Fitting a nanobody to a ChsH2 zinc ribbon protein

How do you cover a greasy patch of protein when charged groups stand along its rim? Burying hydrocarbon is favorable, but taking water away from a charge is costly unless a partner replaces it. Our target, a ChsH2 rubredoxin-like zinc ribbon domain-containing protein from Alcaligenaceae, poses this problem with a leucine-proline-valine loop bordered by arginines and a glutamate.

Here is the target: MSIKVSQCCSCGHLVYPARLWCPACGHDQARAAAVEYAELQAWTVLPSRDGAPATVVATVRALPVGPVLVVRLEESPVQAGQRLSLFERDMDGQALPCARVLAEPQT

And here is our starting nanobody: EVQLVESGGGLVQPGRSLTLSCAASGSIVSDYPMGWYRQAPGKQRELVAAIEDDVTFYADSVKGRFTISRDNAKNSIYLQMNSLRPEDTALYYCARVDFGYEPKRYWGQGTQVTVSS

Modelled complex:
Amino acid sequence: MSIKVSQCCSCGHLVYPARLWCPACGHDQARAAAVEYAELQAWTVLPSRDGAPATVVATVRALPVGPVLVVRLEESPVQAGQRLSLFERDMDGQALPCARVLAEPQT
Amino acid sequence: EVQLVESGGGLVQPGRSLTLSCAASGSIVSDYPMGWYRQAPGKQRELVAAIEDDVTFYADSVKGRFTISRDNAKNSIYLQMNSLRPEDTALYYCARVDFGYEPKRYWGQGTQVTVSS
Repeated sequence: MSIKVSQCCSCGHLVYPARLWCPACGHDQARAAAVEYAELQAWTVLPSRDGAPATVVATVRALPVGPVLVVRLEESPVQAGQRLSLFERDMDGQALPCARVLAEPQT
Repeated sequence: EVQLVESGGGLVQPGRSLTLSCAASGSIVSDYPMGWYRQAPGKQRELVAAIEDDVTFYADSVKGRFTISRDNAKNSIYLQMNSLRPEDTALYYCARVDFGYEPKRYWGQGTQVTVSS
């Protein structure tokens, strides 16, 4: 599972969402690249008003070299720095960037 | 002071292999995202491969041919380059990528790879 991000065809800089031109070098052609894992930086819980489940929105850094992006989390995390797996969910015909917390190995 | 020293470049024929090494001092490679970039004459520096913990990334142009790895005991990263092509000719740089409050990259001096008949 992954999120498709934009990679500059000239310099390889990674951005999300896609841009008309590369913010690092100004080149105007990019291709899709997949990012599978991220590190959690920050999150907020947006409470529901009418009994619907709360929404957890997070800022994450795709590993190893970005980009930084905002995703929906499936569940509340426990701490910054947690490893997440990234995926896209189809919502009304558009890809919604999502993540889930990876289980820690038992020791 | 962070210092990165690349080695292992050279002149090779197409289809051959090279291994690049990057020895770090003043920084522990396992604590930071590390990567290989390259710059061909007249072109901008581009990301080739990167590693953080057990997660790797490769540019599409090198997937399946190049492998980045890390040896924490030697405080070094490596780039195994197989099936080299003339378009891989470039100056290759090791980098430490810092995503802190002051984002920056620390660069080595580079090592030249030339792939020619």

Numbering runs sequentially along each chain, without an antibody scheme. Every structure and outcome here is a computed view of the interface, not a laboratory measurement.

At the start, the binder's A50, V55 and F57 in CDR2, with F99 in CDR3, gather around that target loop, L63, P64 and V65. Binder E52 pairs with target R61, and binder D53 and D54 with target R83. Each round alters the best design so far, which we call the reference.

Round one makes V55→M and T56→L, which together are predicted to be detrimental to binding. In the reference, V55 rests against target Y37 and L63, while T56 only grazes target P64. The variant cannot be placed reliably on the target, so we have no new contacts to inspect. Methionine may fit valine's niche poorly, but either substitution could be responsible.

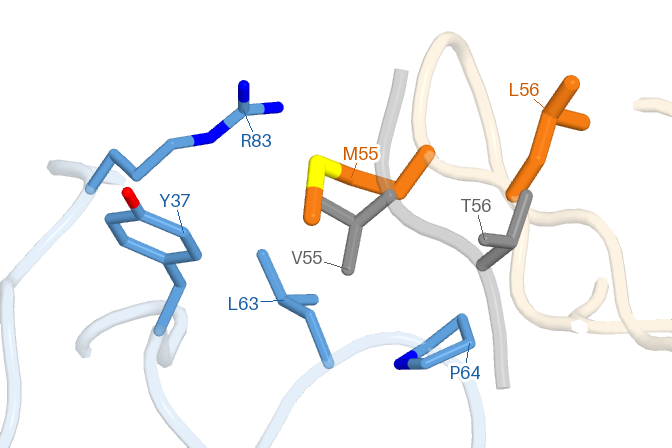
V55→M and T56→L near target Y37, L63 and P64, with old side chains gray, new ones orange and target residues blue. Dashes in these pictures mark polar contacts in a single prediction; the text goes by what most predictions agree on, which may be fewer bonds.

Round two combines D54→L, F57→Y and F99→Y, and this binder is expected to bind less avidly than the reference. Leucine cannot keep D54's salt bridge to target R83. The tyrosines add hydroxyls to rings that lie against target L14 and P64, and R61 and V65, respectively. No dependable structure emerges, so lost charge and buried hydroxyls both remain possible causes.

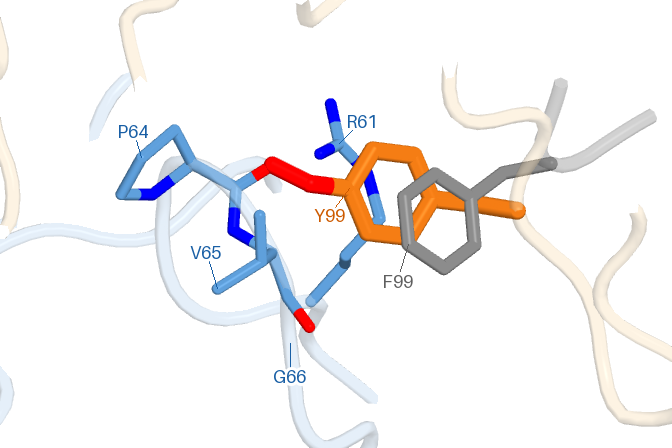
F99→Y beside target R61, P64, V65 and G66.

Round three tries D54→Q with V55→M, and the predicted outcome is a looser binder than the reference. Glutamine can hydrogen bond but offers target R83 no countercharge, and methionine is longer and floppier than the valine against target Y37 and L63. The binding geometry becomes uncertain, and we cannot separate the two effects.

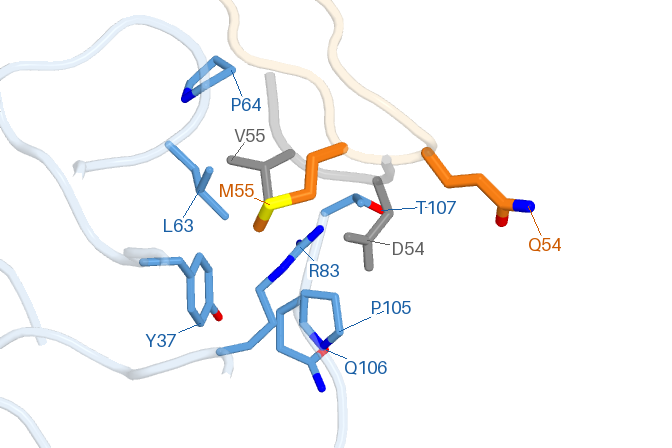
D54→Q and V55→M with target Y37, L63, P64 and R83.

Round four brings D53→N, D54→E and F99→L, for which we'd expect weaker binding than the reference's. Of the aspartates paired with target R83, one loses its charge and the other grows longer, while the ring on target R61 and V65 disappears. Each change looks conservative, yet together they leave no convincing arrangement of the complex.

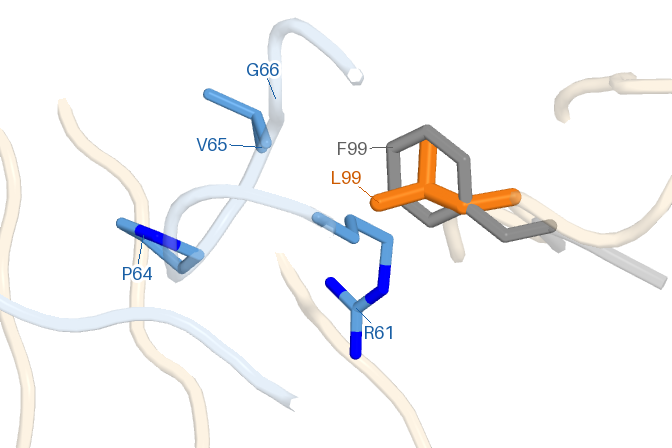
F99→L, laid onto the reference's pose, near target R61 and V65.

In round five, V97→D with F99→Y is predicted to harm binding relative to the reference. Binder V97 has no consistent target contact, and the variant's placement is unresolved, so contacts explain little. Perhaps a charge and a hydroxyl are costly near the nonpolar surface of target V65, where F99 sits.

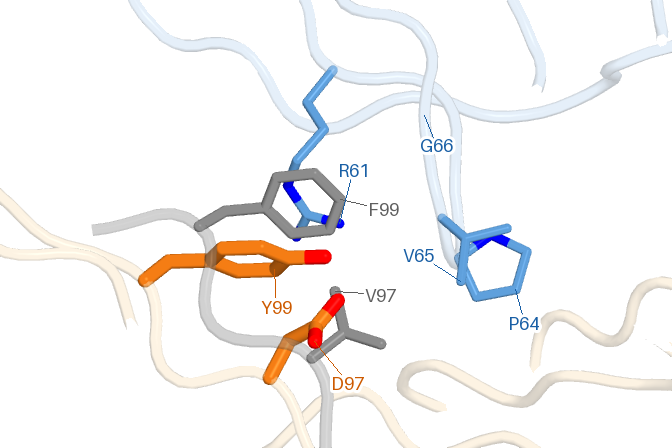
V97→D and F99→Y, overlaid on the reference's pose, with target R61, P64 and V65.

Round six makes P33→Q in CDR1, plus I51→Y and E52→M, and the modelled binder should hold the target less avidly than the reference. Binder P33 and I51 only brush the target, whereas E52 forms a salt bridge with target R61, close to the like charge of target E39. Methionine removes both attraction and repulsion. That may be a poor trade, though without a trustworthy structure the other substitutions remain suspects.

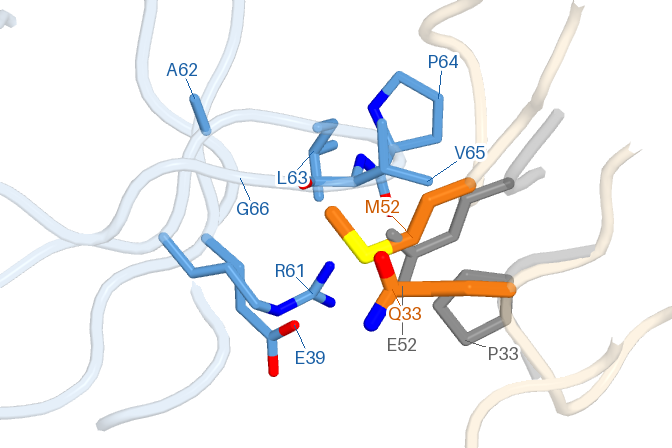
E52→M and P33→Q, laid onto the reference's pose, near target E39, R61 and P64.

Round seven tries A50→F, F57→W and F99→I, and the computed verdict is a binder likely looser than the reference. All three original residues touch the target loop at P64 or V65, and the variant finds no clear seat there. Enlarging two side chains already in contact plausibly crowds the interface.

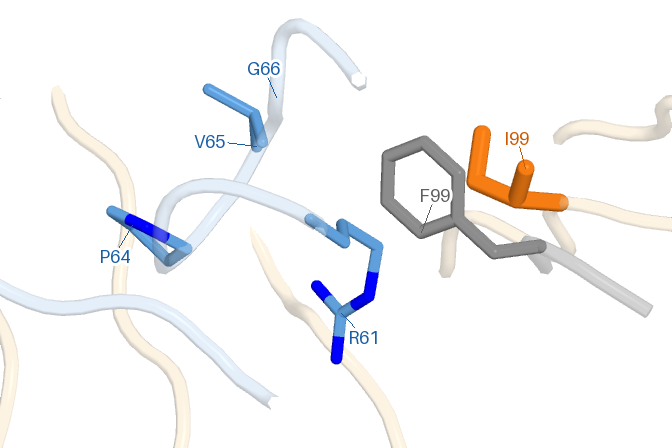
F99→I, superimposed on the reference's pose, beside target R61, V65 and G66.

For round eight, P33→W with E52→H, we'd expect binding to be weaker than the reference's. A bulky ring replaces a proline that skims target R61 and P64, and histidine, mostly neutral, is a poor replacement for the acid paired with that arginine. No reliable geometry results, and the missing salt bridge is again a candidate explanation.

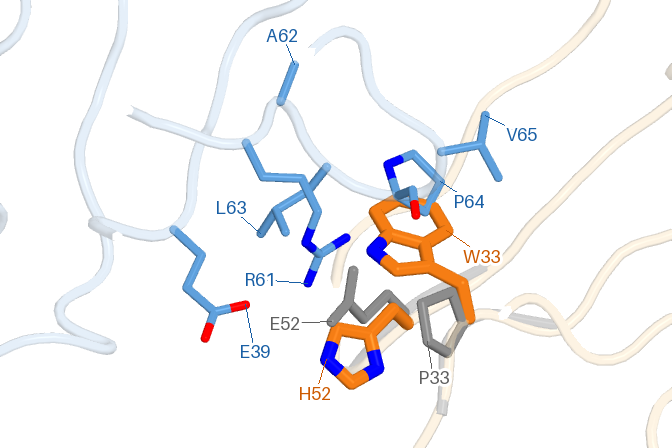
E52→H and P33→W, laid onto the reference's pose, with target E39, R61 and P64.

Round nine pairs D53→W with V55→I, and this is predicted to be greatly beneficial for binding. W53 gives up the salt bridge to target R83 and instead lies against that arginine and target L63. I55 keeps valine's partners, target Y37 and L63, and binder F57 gains contact with target Q7.

Why might this work? An arginine has a flat head and a hydrocarbon stem, both good company for an indole ring, and binder D54 is still there to supply a countercharge. Isoleucine adds a carbon while keeping valine's branching. The credit belongs to the pair, and both enter the new reference.

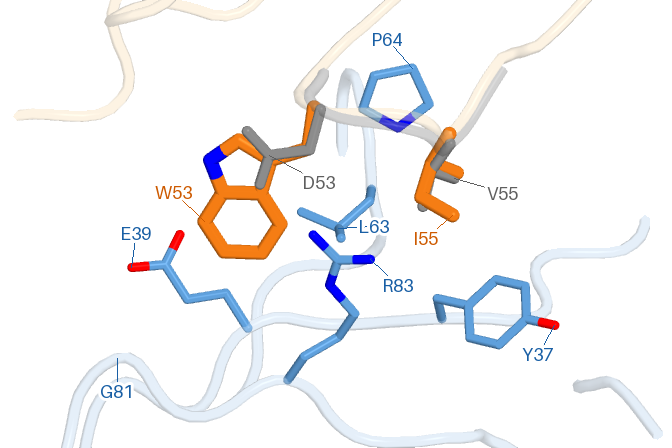
D53→W and V55→I among target Y37, L63 and R83.

Round ten makes E52→D and, in CDR3, R105→Y, and we expect less avid binding than the new reference's. D52 keeps the bridge to target R61 and remains near target E39. It also touches target L63, which binder W53 ceases to do. R105 grazes target H13, whereas tyrosine finds no lasting partner. These small shifts do not clearly explain the decline.

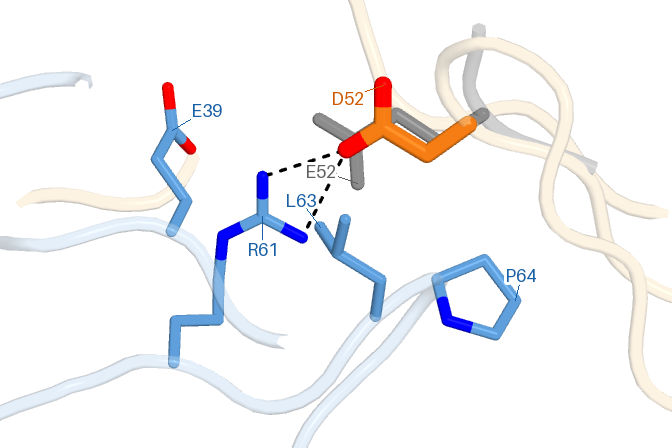
E52→D beside target E39, R61, L63 and P64.

Round eleven tries W53→Y and F99→N, and the prediction is a far looser binder than the reference. Tyrosine offers target L63 and R83 a smaller ring, and asparagine puts a polar amide where phenylalanine covers target R61, V65 and G66. The complex is no longer well defined, plausibly because nonpolar contact shrinks in both places.

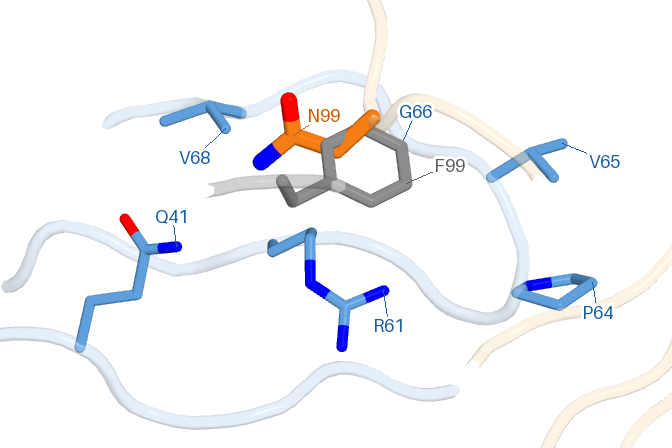
F99→N, overlaid on the reference's pose, near target R61, V65 and G66.

Round twelve combines E52→D, F99→V and P103→V, and here we'd expect stronger binding than the reference's. D52 holds its bridge to target R61 and is now clear of target E39. V99 keeps phenylalanine's partners, and V103 reaches target H13, where proline makes no steady contact. Binder V97 also meets target V65, although binder W53 lets go of target L63.

Perhaps the compact valine lets CDR3 settle closer while repulsion eases. But E52→D also appears in round ten's loss, so we cannot call it helpful by itself. All three substitutions carry forward.

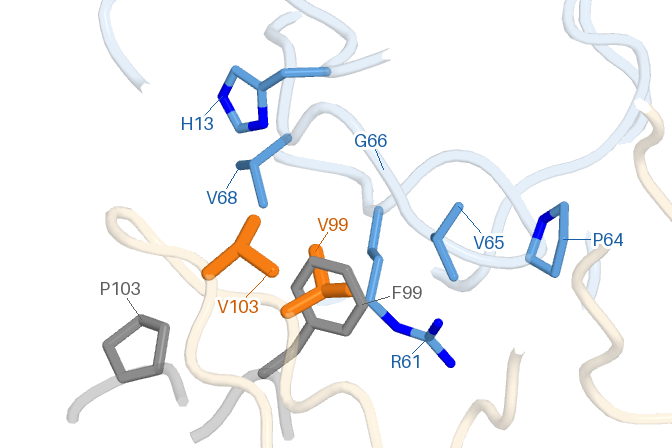
F99→V and P103→V with target H13, R61, V65 and G66.

In round thirteen, W53→D, F57→Y and V99→Y are predicted to be strongly detrimental relative to the reference. The indole on target R83 is gone, the ring against target Q7, L14, A33 and P64 gains a hydroxyl, and a large side chain replaces the valine on target V65. No credible placement remains. Restoring the original aspartate evidently does not compensate for the combined disruption.

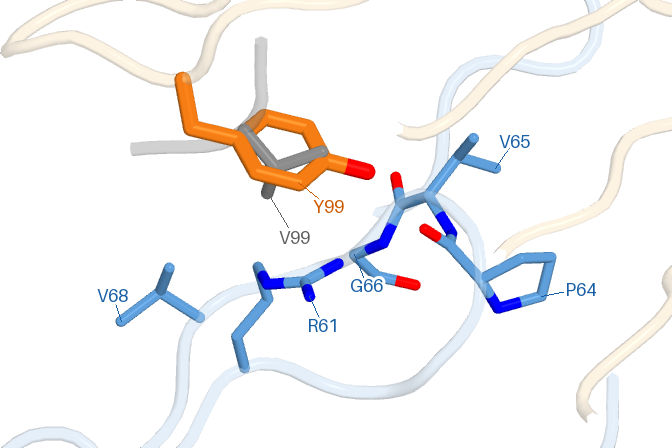
V99→Y, laid onto the reference's pose, beside target R61, V65 and G66.

Round fourteen makes P33→A and F57→M, and this binder is expected to bind more avidly than the reference. Alanine, like proline, only skims target R61, P64 and V65. M57 retains target L14 and P64 but gives up target Q7 and A33, so added contacts do not explain the gain. Methionine may mold better to the surface, or alanine may relax CDR1. Both join the reference.

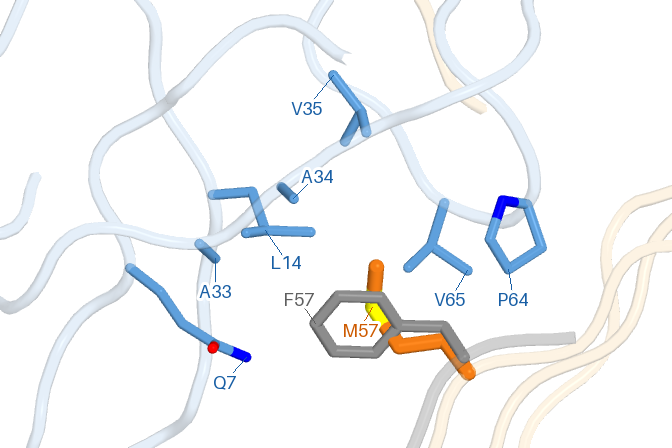
F57→M among target Q7, L14, A33 and P64.

Round fifteen tries I55→L and M57→V, and the computed outcome is a much looser binder than the reference. I55 sits on target Y37 and L63, and M57 on target L14 and P64. Their replacements are also hydrophobic, yet the variant has no settled position. Shape probably matters, since leucine moves the branch point and valine shortens the reach.

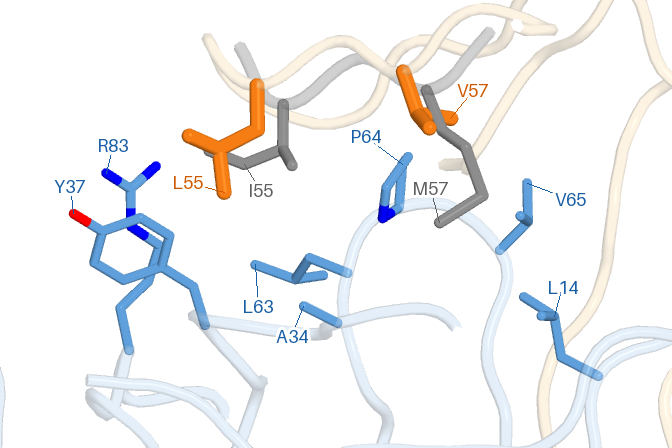
I55→L and M57→V near target L14, Y37, L63 and P64.

Round sixteen brings I55→R, V99→N and R105→H, for which we'd expect far weaker binding than the reference's. A charge replaces hydrocarbon against target Y37 and L63, an amide does so against target V65, and we remove the arginine that by now hydrogen bonds to target H13. With the bound arrangement uncertain, any of these could contribute.

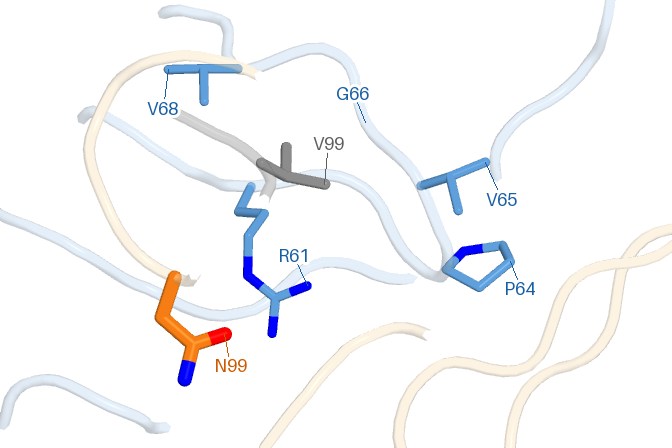
V99→N, superimposed on the reference's pose, with target R61, V65 and G66.

The best design overall is therefore the one from round fourteen: EVQLVESGGGLVQPGRSLTLSCAASGSIVSDYAMGWYRQAPGKQRELVAAIDWDITMYADSVKGRFTISRDNAKNSIYLQMNSLRPEDTALYYCARVDVGYEVKRYWGQGTQVTVSS

It carries P33→A, E52→D, D53→W, V55→I, F57→M, F99→V and P103→V. It is predicted to bind far better than the starting nanobody, with moderate confidence in the modelled interface.

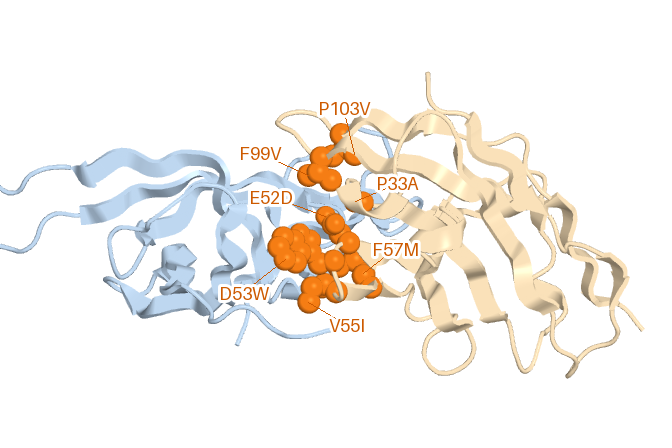
The whole final complex, with the target pale blue, the binder pale orange and side chains that differ from the start as orange spheres.

So what does this target want? Our substitutions always come in groups, so preferences at single positions are inferences. Around the target's hydrophobic loop, the predictions favor nonpolar binder side chains of particular shapes: small A50, branched I55, flexible M57, and compact V97 and V99. At the rim, they favor an acid at binder position 52 for target R61, and tryptophan at 53 beside aspartate at 54 for target R83. Binder V103 and R105 attend to target H13, while framework E46 and L47 meet target C11, L47 through a backbone hydrogen bond.

The predictions disfavor combinations that remove the binder's acids at 52 or 54, put larger rings at 50 or 57, or place tyrosine or asparagine at 99. Nor is hydrophobicity enough, since variants with methionine or leucine at 55 lose ground, as does the one with arginine. The favored binder fits the greasy center closely and keeps a countercharge for each flanking arginine.